The target is a helix-turn-helix domain-containing protein from Ktedonobacterales.

Target sequence: MPATETAKGDAPPIRMLLTMRQVAQALSLSLRFANTLVLTGQIRSVKIGRSRRVWVADLQAFVERQAELS

Starting antibody Fv: VH: QVQLVQSGAEVKKPGSSVKVSCKASGGTSSNLNISWVRQAPGQGLEWMGWIISFNGRINYAQKFQGRVIITADESSNTAYMELNSLKSEDTAVYYCAKLKLFLDIYVVGITGLTMAIWGQGTMVTVSS VL: DIVLTQTPLSLPVSLGDQASISCRSSQSLLLSDGNNVLHWYLQKPGQSPKLLIYKASNRHSGVPDRFSGSGSGTDFTLKISRVEAEDLGVYFCSQGFIDKPTTFGAGTKLELK

Modelled complex:
């Protein structure tokens, strides 16, 4: 599906899948440490063939949990 | 709810150092994403620095660079702020606050923060 | 550093009044996702600050809906629809870009006439 850019208040689709390098970049982590967070279950991931990916929504949930009781 | 409990009030002489503790309790997360803010008597709020423990980032306000050390001990769920070479103008209430971080999905990165939960404050008085 | 200018510095009210507090920023606080990194805190007498509003318009958990925030870019407003005694204290705006020093407005004291 082509993505359309929207104004504030109209959220874009948040179903984008991220590579582990993109996850590491987003969190300002090494690739190794980002992989550790995923492998220990702190960030949910999916396998697509041989590739491990993270939904943007799951990354956002991880960031939100850093400030709250869960 | 997460609660932040700070160490007690301190009276210090000029030239000495103070180390204020901030213990997080009541939460399930061990990550210490803590900002430090001070308030001189009758004055506004002044940011000193923060630590984001899950990525190891530390950021200090330029005014305090070289005098402030912010650390986190995840095993005790406690953050610390140490301020060295104290002066009388450092007399203030020192607060720790737990950060709420904001992910910007367009750039795919943490771009913002706010101070969601505050400790009770620690009065530090610097006098001779 | 980003300078935040609050007006008024003192706001005398009667209970039940509507109150309005302005925060003006020296630089735009708008992010690429359309959110503003402008936050509001209340410090009641003798207490630590507490978060009221984050990202210009989102109420923090447990904050009554008589509090509302608005604005974008450089001009922001906090409104209290009906002031209650528990609302008295000093209101601070703040900006929270991750890569810039956090700054605060000078505060607005909401007090009884």
């Amino acid at each position: 599906m082509p993505a359309t850019e929207t104004a504030k208040g109209d959220a874009p689709p948040i179903r984008m899948l991220l590579t582990m390098r993109q996850v590491a970049q987003a969190l300002s982590l090494s690739l190794r440490f980002a992989n550790t967070l995923v492998l220990t279950g702190q960030i949910r991931s999916v396998k697509i063939g041989r590739s491990r990916r993270v939904w943007v929504a799951d990354l956002q949930a991880f960031v939100e949990r850093q400030a709250e009781l869960s | 709810q997460v609660q932040l409990v700070q160490s007690g009030a301190e009276v210090k002489k000029p030239g000495s150092s103070v180390k204020v503790s901030c213990k997080a309790s009541g939460g399930t997360s061990s990550n210490l994403n803590i900002s430090w803010v001070r308030q001189a008597p009758g004055q506004g709020l002044e940011w000193m620095g923060w630590i984001i423990s899950f990525n190891g980032r530390i950021n200090y306000a330029q005014k305090f660079q070289g005098r402030v050390i912010i650390t986190a001990d995840e095993s005790s769920n406690t953050a610390y702020m140490e301020l060295n070479s104290l002066k009388s103008e450092d007399t203030a209430v020192y607060y720790c606050a737990k950060l709420k971080l904001f992910l910007d999905i367009y750039v795919v990165g943490i771009t913002g923060l706010t101070m969601a939960i505050w400790g009770q404050g620690t009065m530090v008085t610097v006098s001779s | 550093d980003i300078v935040l200018t609050q007006t008024p510095l003192s706001l005398p009210v009667s209970l039940g009044d509507q109150a309005s507090i302005s925060c003006r920023s020296s630089q735009s606080l708008l992010l690429s996702d359309g959110n503003n990194v402008l936050h509001w805190y209340l410090q009641k007498p003798g207490q630590s600050p507490k978060l009221l509003i984050y990202k210009a318009s989102n109420r923090h958990s447990g904050v009554p809906d008589r509090f509302s925030g608005s604005g974008s870019g450089t001009d922001f407003t906090l409104k209290i629809s009906r002031v209650e005694a528990e609302d008295l204290g000093v209101y601070f705006c703040s900006q929270g870009f991750i890569d810039k020093p956090t700054t605060f407005g000078a505060g607005t004291k909401l007090e009884l006439k």

All structures and changes in binding described here were predicted by computation, and none was measured.

For predicted binding to the target, heavy-chain L103F (numbered sequentially along the chain) was beneficial. In CDR-H3, Leu103 had rested against target Leu59 and Gln60. Phenylalanine kept those contacts, reached target Ala26 and Val63, and hydrogen-bonded through its backbone to target Gln60 and Glu64. Heavy-chain Ile105 also gained target Gln60, although heavy-chain Lys98 and Ile110 lost hydrogen bonds to the target backbone. The broader ring probably covered this largely nonpolar helical surface more fully. The mutant became the parent sequence.

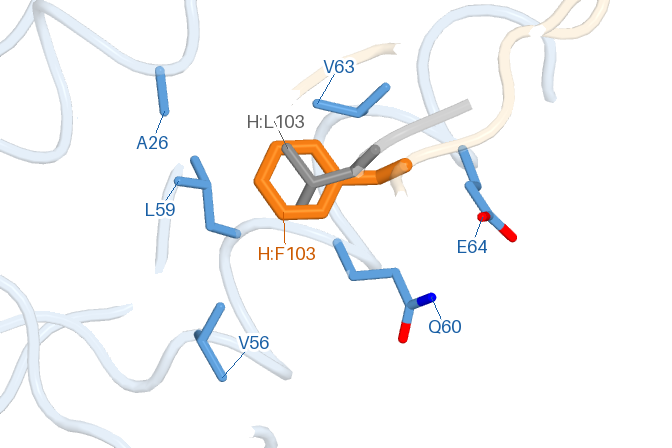
Heavy-chain L103F, with the old side chain in gray, the new one in orange, and target Ala26, Leu59, Gln60, Val63 and Glu64 among the residues in blue. Only one of the repeated predictions is pictured each time, with dashes for its possible hydrogen bonds; the text counts only contacts that most of the models share.

With heavy-chain I110S in place, predicted binding fell sharply. Ile110 in CDR-H3 had packed against target Val63, and the serine mutant could not be placed reliably on the target. A small polar side chain presumably made a poor partner for the greasy valine surface. Ile110 was retained.

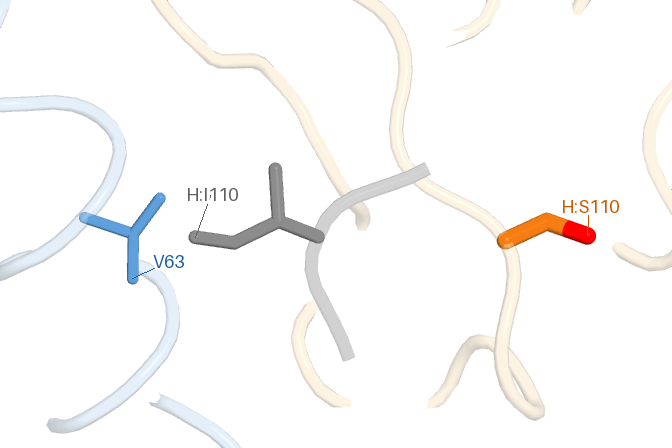
Heavy-chain I110S laid onto the earlier design's pose, beside target Val63.

Heavy-chain F103W was evaluated next, and the result was a far looser predicted binder than the parent sequence. No trustworthy pose emerged to compare with the contacts of Phe103. Tryptophan is also aromatic but larger, so the space between target Ala26, Leu59 and Val63 may have been too tight for it. The mutation was dropped.

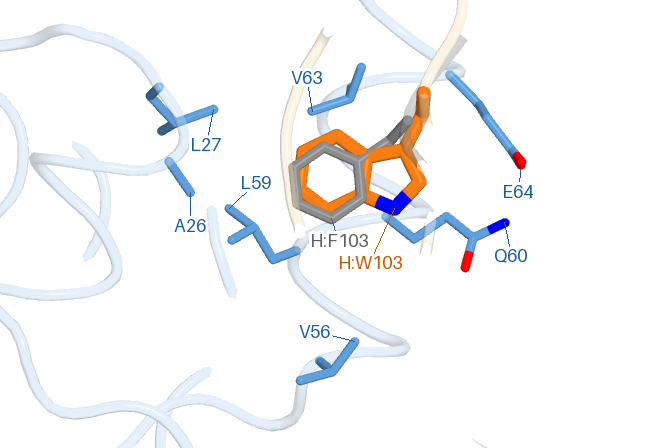
Heavy-chain F103W among target Ala26, Leu27, Leu59, Gln60 and Val63.

Heavy-chain N55W gave a worse predicted binder. In CDR-H2, Asn55 had hydrogen-bonded to the backbone of target Leu27 and lain against target Leu29, where a helix gives way to a loop. Tryptophan kept only the Leu29 contact, and neighbouring heavy-chain Phe54 came away from target Leu27. This corner seemed to suit a compact amide better than a bulky ring, and Asn55 stayed.

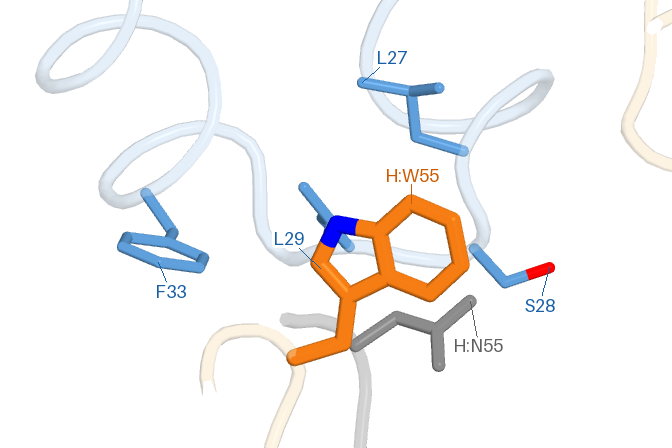
Heavy-chain N55W with target Leu27, Ser28, Leu29 and Phe33.

Carrying heavy-chain K98G, the antibody was predicted to bind the target more readily. Lys98, at the base of CDR-H3, had only grazed target Gln66, Glu68 and Leu69 in the parent sequence, and glycine made no lasting contact. The contacts did not explain the gain, though removing a poorly engaged side chain may have let the loop settle. The mutation was carried forward.

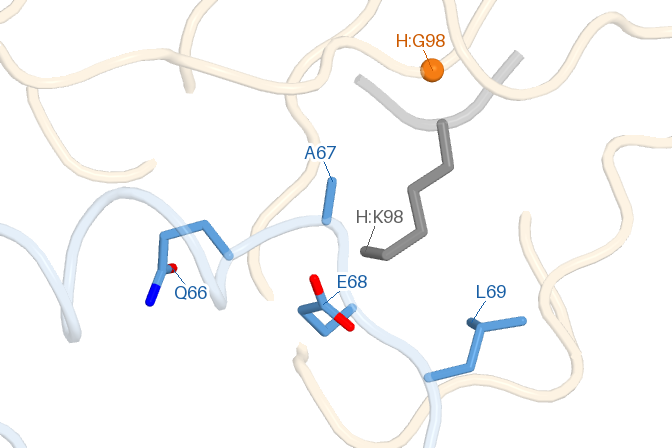
Heavy-chain K98G near target Gln66, Ala67, Glu68 and Leu69.

The heavy-chain F103L mutant was expected to bind far less avidly than the parent sequence. The restored leucine still met target Leu59, Gln60 and Val63, but lost target Ala26 and the hydrogen bonds from its own backbone, while heavy-chain Ile105 left target Gln60. New hydrogen bonds from heavy-chain Asn33 and Ile110 to the target backbone did not compensate. This reversal supported the value of the phenyl ring, which was kept.

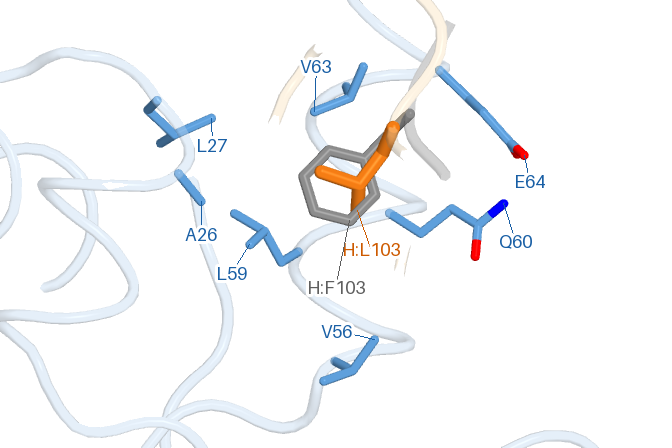
Heavy-chain F103L among target Ala26, Leu59, Gln60, Val63 and Glu64.

For modelled binding, heavy-chain G27Y was inconsequential. Gly27 in CDR-H1 had scarcely reached target Leu69, whereas tyrosine packed against it. That leucine lies in the target's C-terminal tail, where mobility might limit the worth of added packing. The parent sequence was left unchanged.

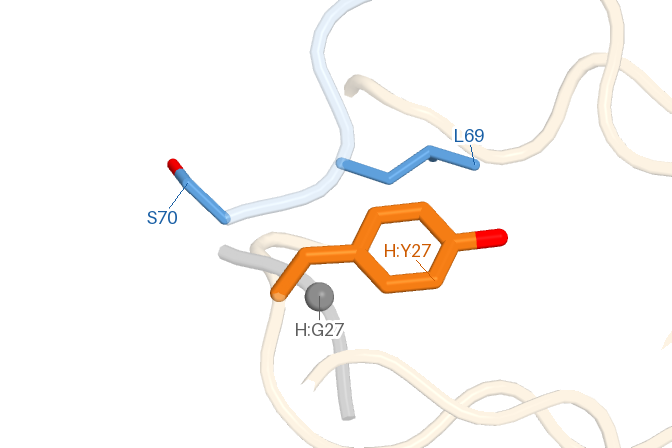
Heavy-chain G27Y beside target Leu69 and Ser70.

With heavy-chain L101I and F103M and light-chain D99Y in place, predicted binding dropped steeply, and no dependable pose was found. Heavy-chain Leu101 in CDR-H3 had only brushed target Val63 and Glu64, and light-chain Asp99 in CDR-L3 had made no stable contact. Trading the well-seated Phe103 ring for flexible methionine was the likeliest cause, given the other replacements there, but the mutations were not separated. None was kept.

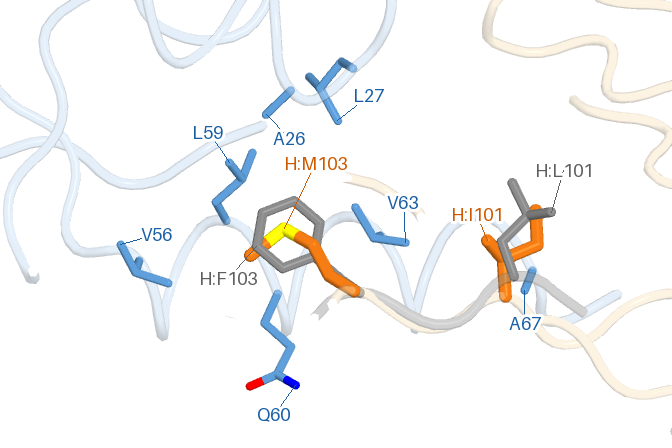
Heavy-chain F103M and L101I with target Ala26, Leu59, Gln60, Val63 and Ala67.

Heavy-chain N33Q, N55L and Y106V were evaluated together, and the mutant was predicted to bind about as tightly as the parent sequence. Gln33 in CDR-H1 packed against target Gln66, which the shorter asparagine had hardly reached. Leu55 kept target Leu29 but could not make the side-chain hydrogen bond to target Leu27, and Val106 in CDR-H3 gave up faint contact with target Pro12 and Pro13. The pose shifted, bringing heavy-chain Leu101 onto target Val63 and heavy-chain Ile110 onto target Leu27, which heavy-chain Phe54 left. Gains and losses may have cancelled, and the set was not adopted.

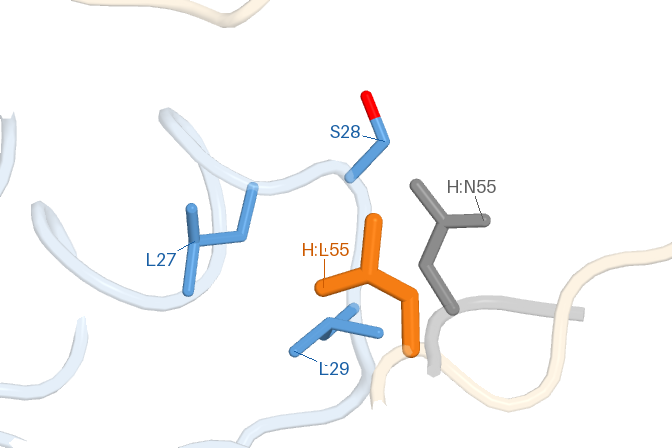
Heavy-chain N55L with target Leu27, Ser28 and Leu29.

Heavy-chain G27Y, N31Y and G109R together gave a better predicted binder. In CDR-H1, Tyr27 lay against target Leu69 and Ser70, and Tyr31 hydrogen-bonded to target Gln42 where asparagine had bonded to target Gln66. Arg109 in CDR-H3, like the glycine before it, only skimmed target Ala26, and heavy-chain Phe54 lost target Phe62. The longer reach of the tyrosines may have helped, but G27Y alone had been neutral and no single mutation could be credited. All three entered the parent sequence.

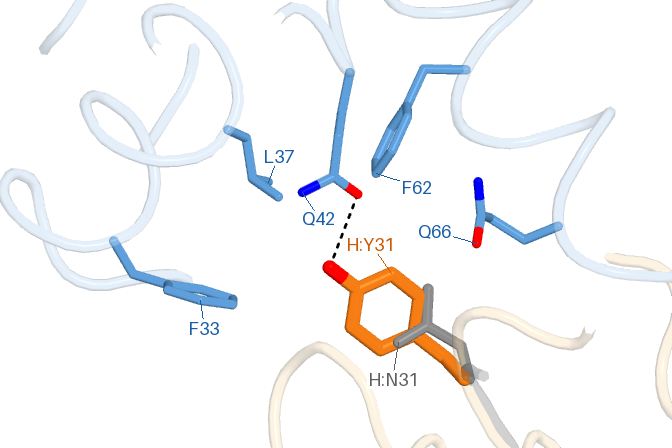
Heavy-chain N31Y with target Phe33, Leu37, Gln42, Phe62 and Gln66.

Carrying heavy-chain G56H, the antibody was predicted to bind much as before. Neither glycine nor histidine at this CDR-H2 position held any contact with the target, which probably explains the tolerance. Heavy-chain Phe54 regained target Phe62 and heavy-chain Ile105 reached target Ile14, without evident benefit. Gly56 stayed.

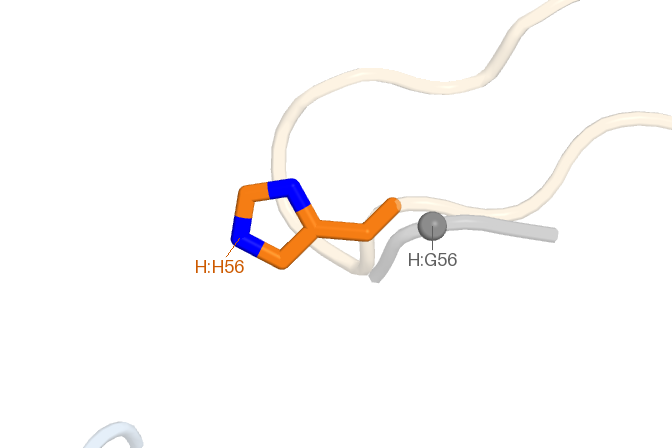
Heavy-chain G56H, with no target residue close enough to be drawn.

The heavy-chain N55R mutant was expected to bind less avidly than the parent sequence. Arginine preserved the hydrogen bond to the backbone of target Leu27 and the packing on target Leu29, and even added a hydrogen bond to target Ser28. However, heavy-chain Tyr31 lost its bond to target Gln42 and heavy-chain Phe54 lost target Leu27. Fitting in the long, charged side chain may have cost more than its extra bond returned, and it was rejected.

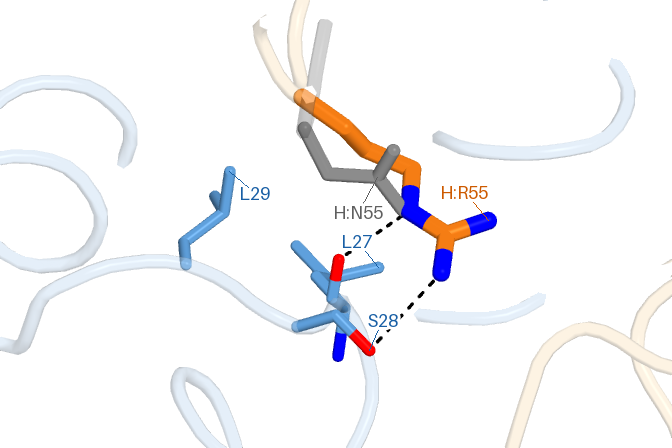
Heavy-chain N55R with target Leu27, Ser28 and Leu29.

For predicted binding, the combination of heavy-chain T28I, N55R and I105P was harmful. Ile28 in CDR-H1 just reached target Leu69, where threonine had made no regular contact. Arg55 kept target Leu29 but lost the hydrogen bond to target Leu27, and Pro105 in CDR-H3 kept target Gln60 but lost target Val56. Heavy-chain Tyr106 gained target Pro12, while heavy-chain Phe54 again left target Leu27. N55R was the natural suspect, having been harmful alone. The set was discarded.

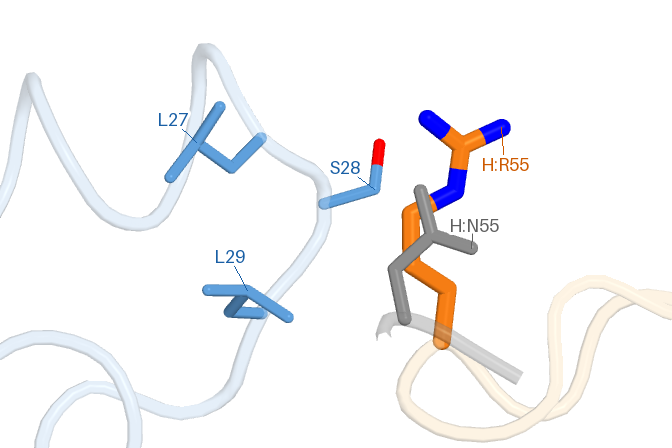
Heavy-chain N55R beside target Leu27, Ser28 and Leu29.

With only heavy-chain I105P in place, predicted binding stayed about level. Proline again touched target Gln60 without reaching target Val56, and heavy-chain Tyr31 lost its hydrogen bond to target Gln42. Neither lost contact therefore appeared essential, and proline became a less likely cause of the preceding decline. The parent sequence kept Ile105.

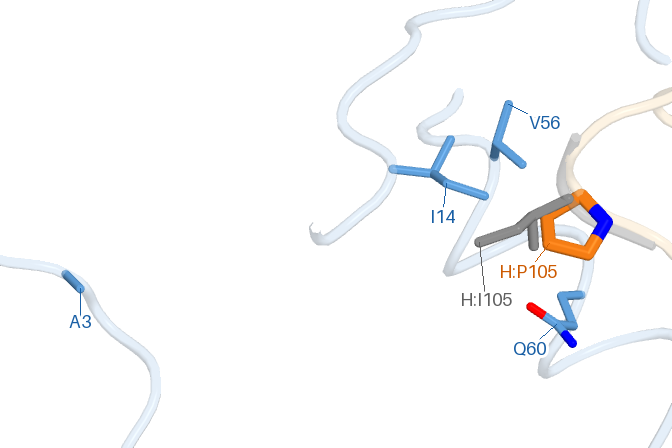
Heavy-chain I105P with target Ala3, Ile14, Val56 and Gln60.

Heavy-chain R57K was then evaluated, and the mutant was modelled as about as tight a binder as the parent sequence. Both side chains at this CDR-H2 position made only glancing contact with target Ser28. Exchanging one positive residue for another at the rim of the interface presumably changed little, and Arg57 remained.

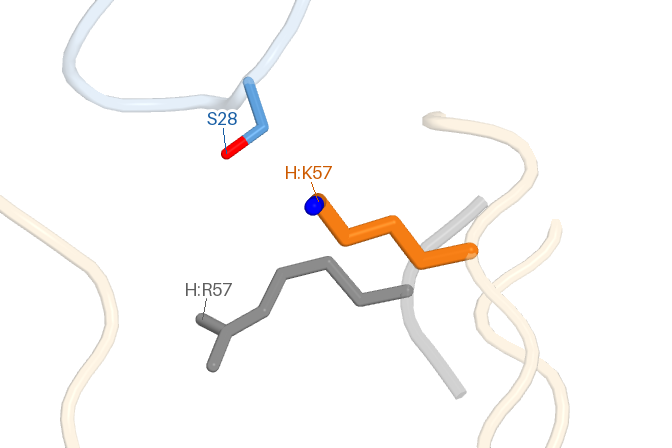
Heavy-chain R57K beside target Ser28.

Heavy-chain G98R gave a better predicted binder. Where glycine had made no persistent contact, arginine hydrogen-bonded to the backbone of target Gln66, near the end of a helix. CDR-H1 also engaged further, with heavy-chain Gly26 bonding through its backbone to target Ser70 and heavy-chain Tyr27 packing on target Ala67, although heavy-chain Phe54 lost target Leu27. Since removing lysine here had also helped, the reach and hydrogen-bonding geometry of arginine probably mattered more than charge alone, though the surrounding sequence had changed in between. The mutation was carried forward.

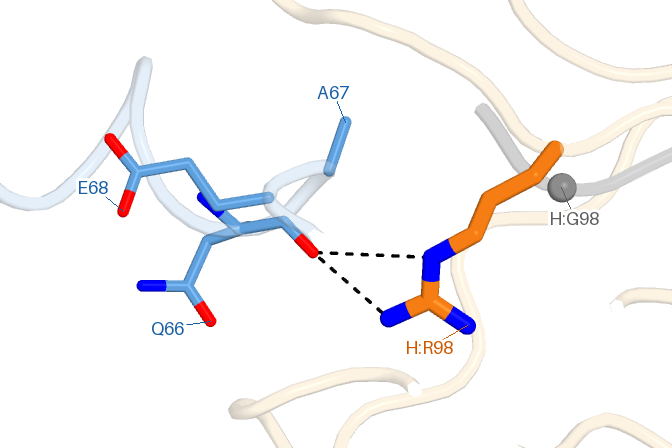
Heavy-chain G98R with target Gln66, Ala67 and Glu68.

Carrying heavy-chain N55R on this new parent sequence, the antibody was predicted to bind less readily. Asn55 had bonded to the backbone of target Leu27 and packed against target Ser28 and Leu29. Arginine kept Leu29 and reached target Phe33, but gave up the rest. It again seemed too long for this corner and was not kept.

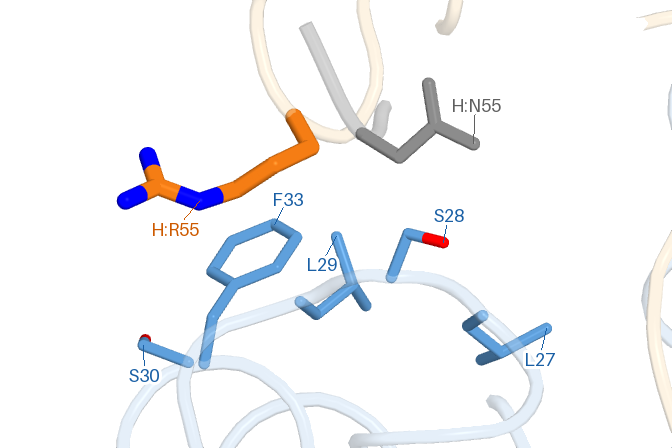
Heavy-chain N55R with target Leu27, Ser28, Leu29, Ser30 and Phe33.

The best design overall was the parent sequence established by G98R, which differed from the start by heavy-chain G27Y, N31Y, K98R, L103F and G109R. It was predicted to bind far better than the starting antibody, with moderate confidence in the modelled interface.

Final sequence: VH: QVQLVQSGAEVKKPGSSVKVSCKASGYTSSYLNISWVRQAPGQGLEWMGWIISFNGRINYAQKFQGRVIITADESSNTAYMELNSLKSEDTAVYYCARLKLFFDIYVVRITGLTMAIWGQGTMVTVSS VL: DIVLTQTPLSLPVSLGDQASISCRSSQSLLLSDGNNVLHWYLQKPGQSPKLLIYKASNRHSGVPDRFSGSGSGTDFTLKISRVEAEDLGVYFCSQGFIDKPTTFGAGTKLELK

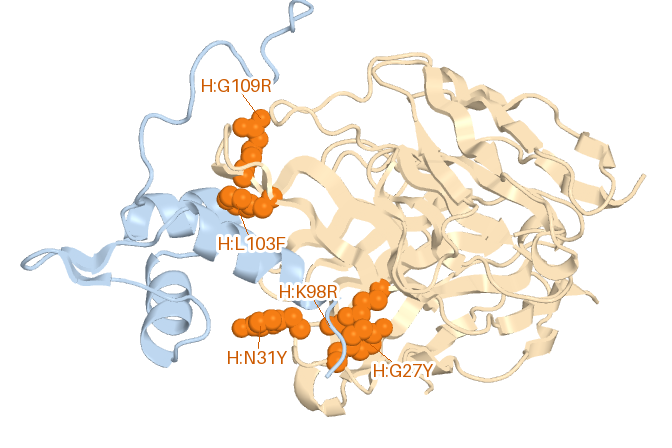
The whole final complex, with the target in pale blue, the binder in pale orange and the side chains that differ from the start as orange spheres.

Taken together, the predictions favored a hydrophobic heavy-chain CDR-H3 laid across target Ala26, Leu59, Gln60 and Val63. The clearest preference was for phenylalanine at heavy-chain position 103, supported by nonpolar Ile110. At heavy-chain position 98 they favored an arginine able to reach the backbone of target Gln66, and at position 55 a compact asparagine facing the backbone of target Leu27, although leucine was tolerated in one combination. In the final model, heavy-chain Tyr27 covered target Ala67 and Leu69 and heavy-chain Tyr31 lay against target Phe33, but these tyrosines showed a benefit only together with heavy-chain Arg109. Heavy-chain positions 56, 57 and 105 accepted the replacements tried without gain. The predictions argued against leucine, tryptophan and probably methionine at heavy-chain position 103, a small polar residue such as serine at 110, and bulky tryptophan or arginine at 55.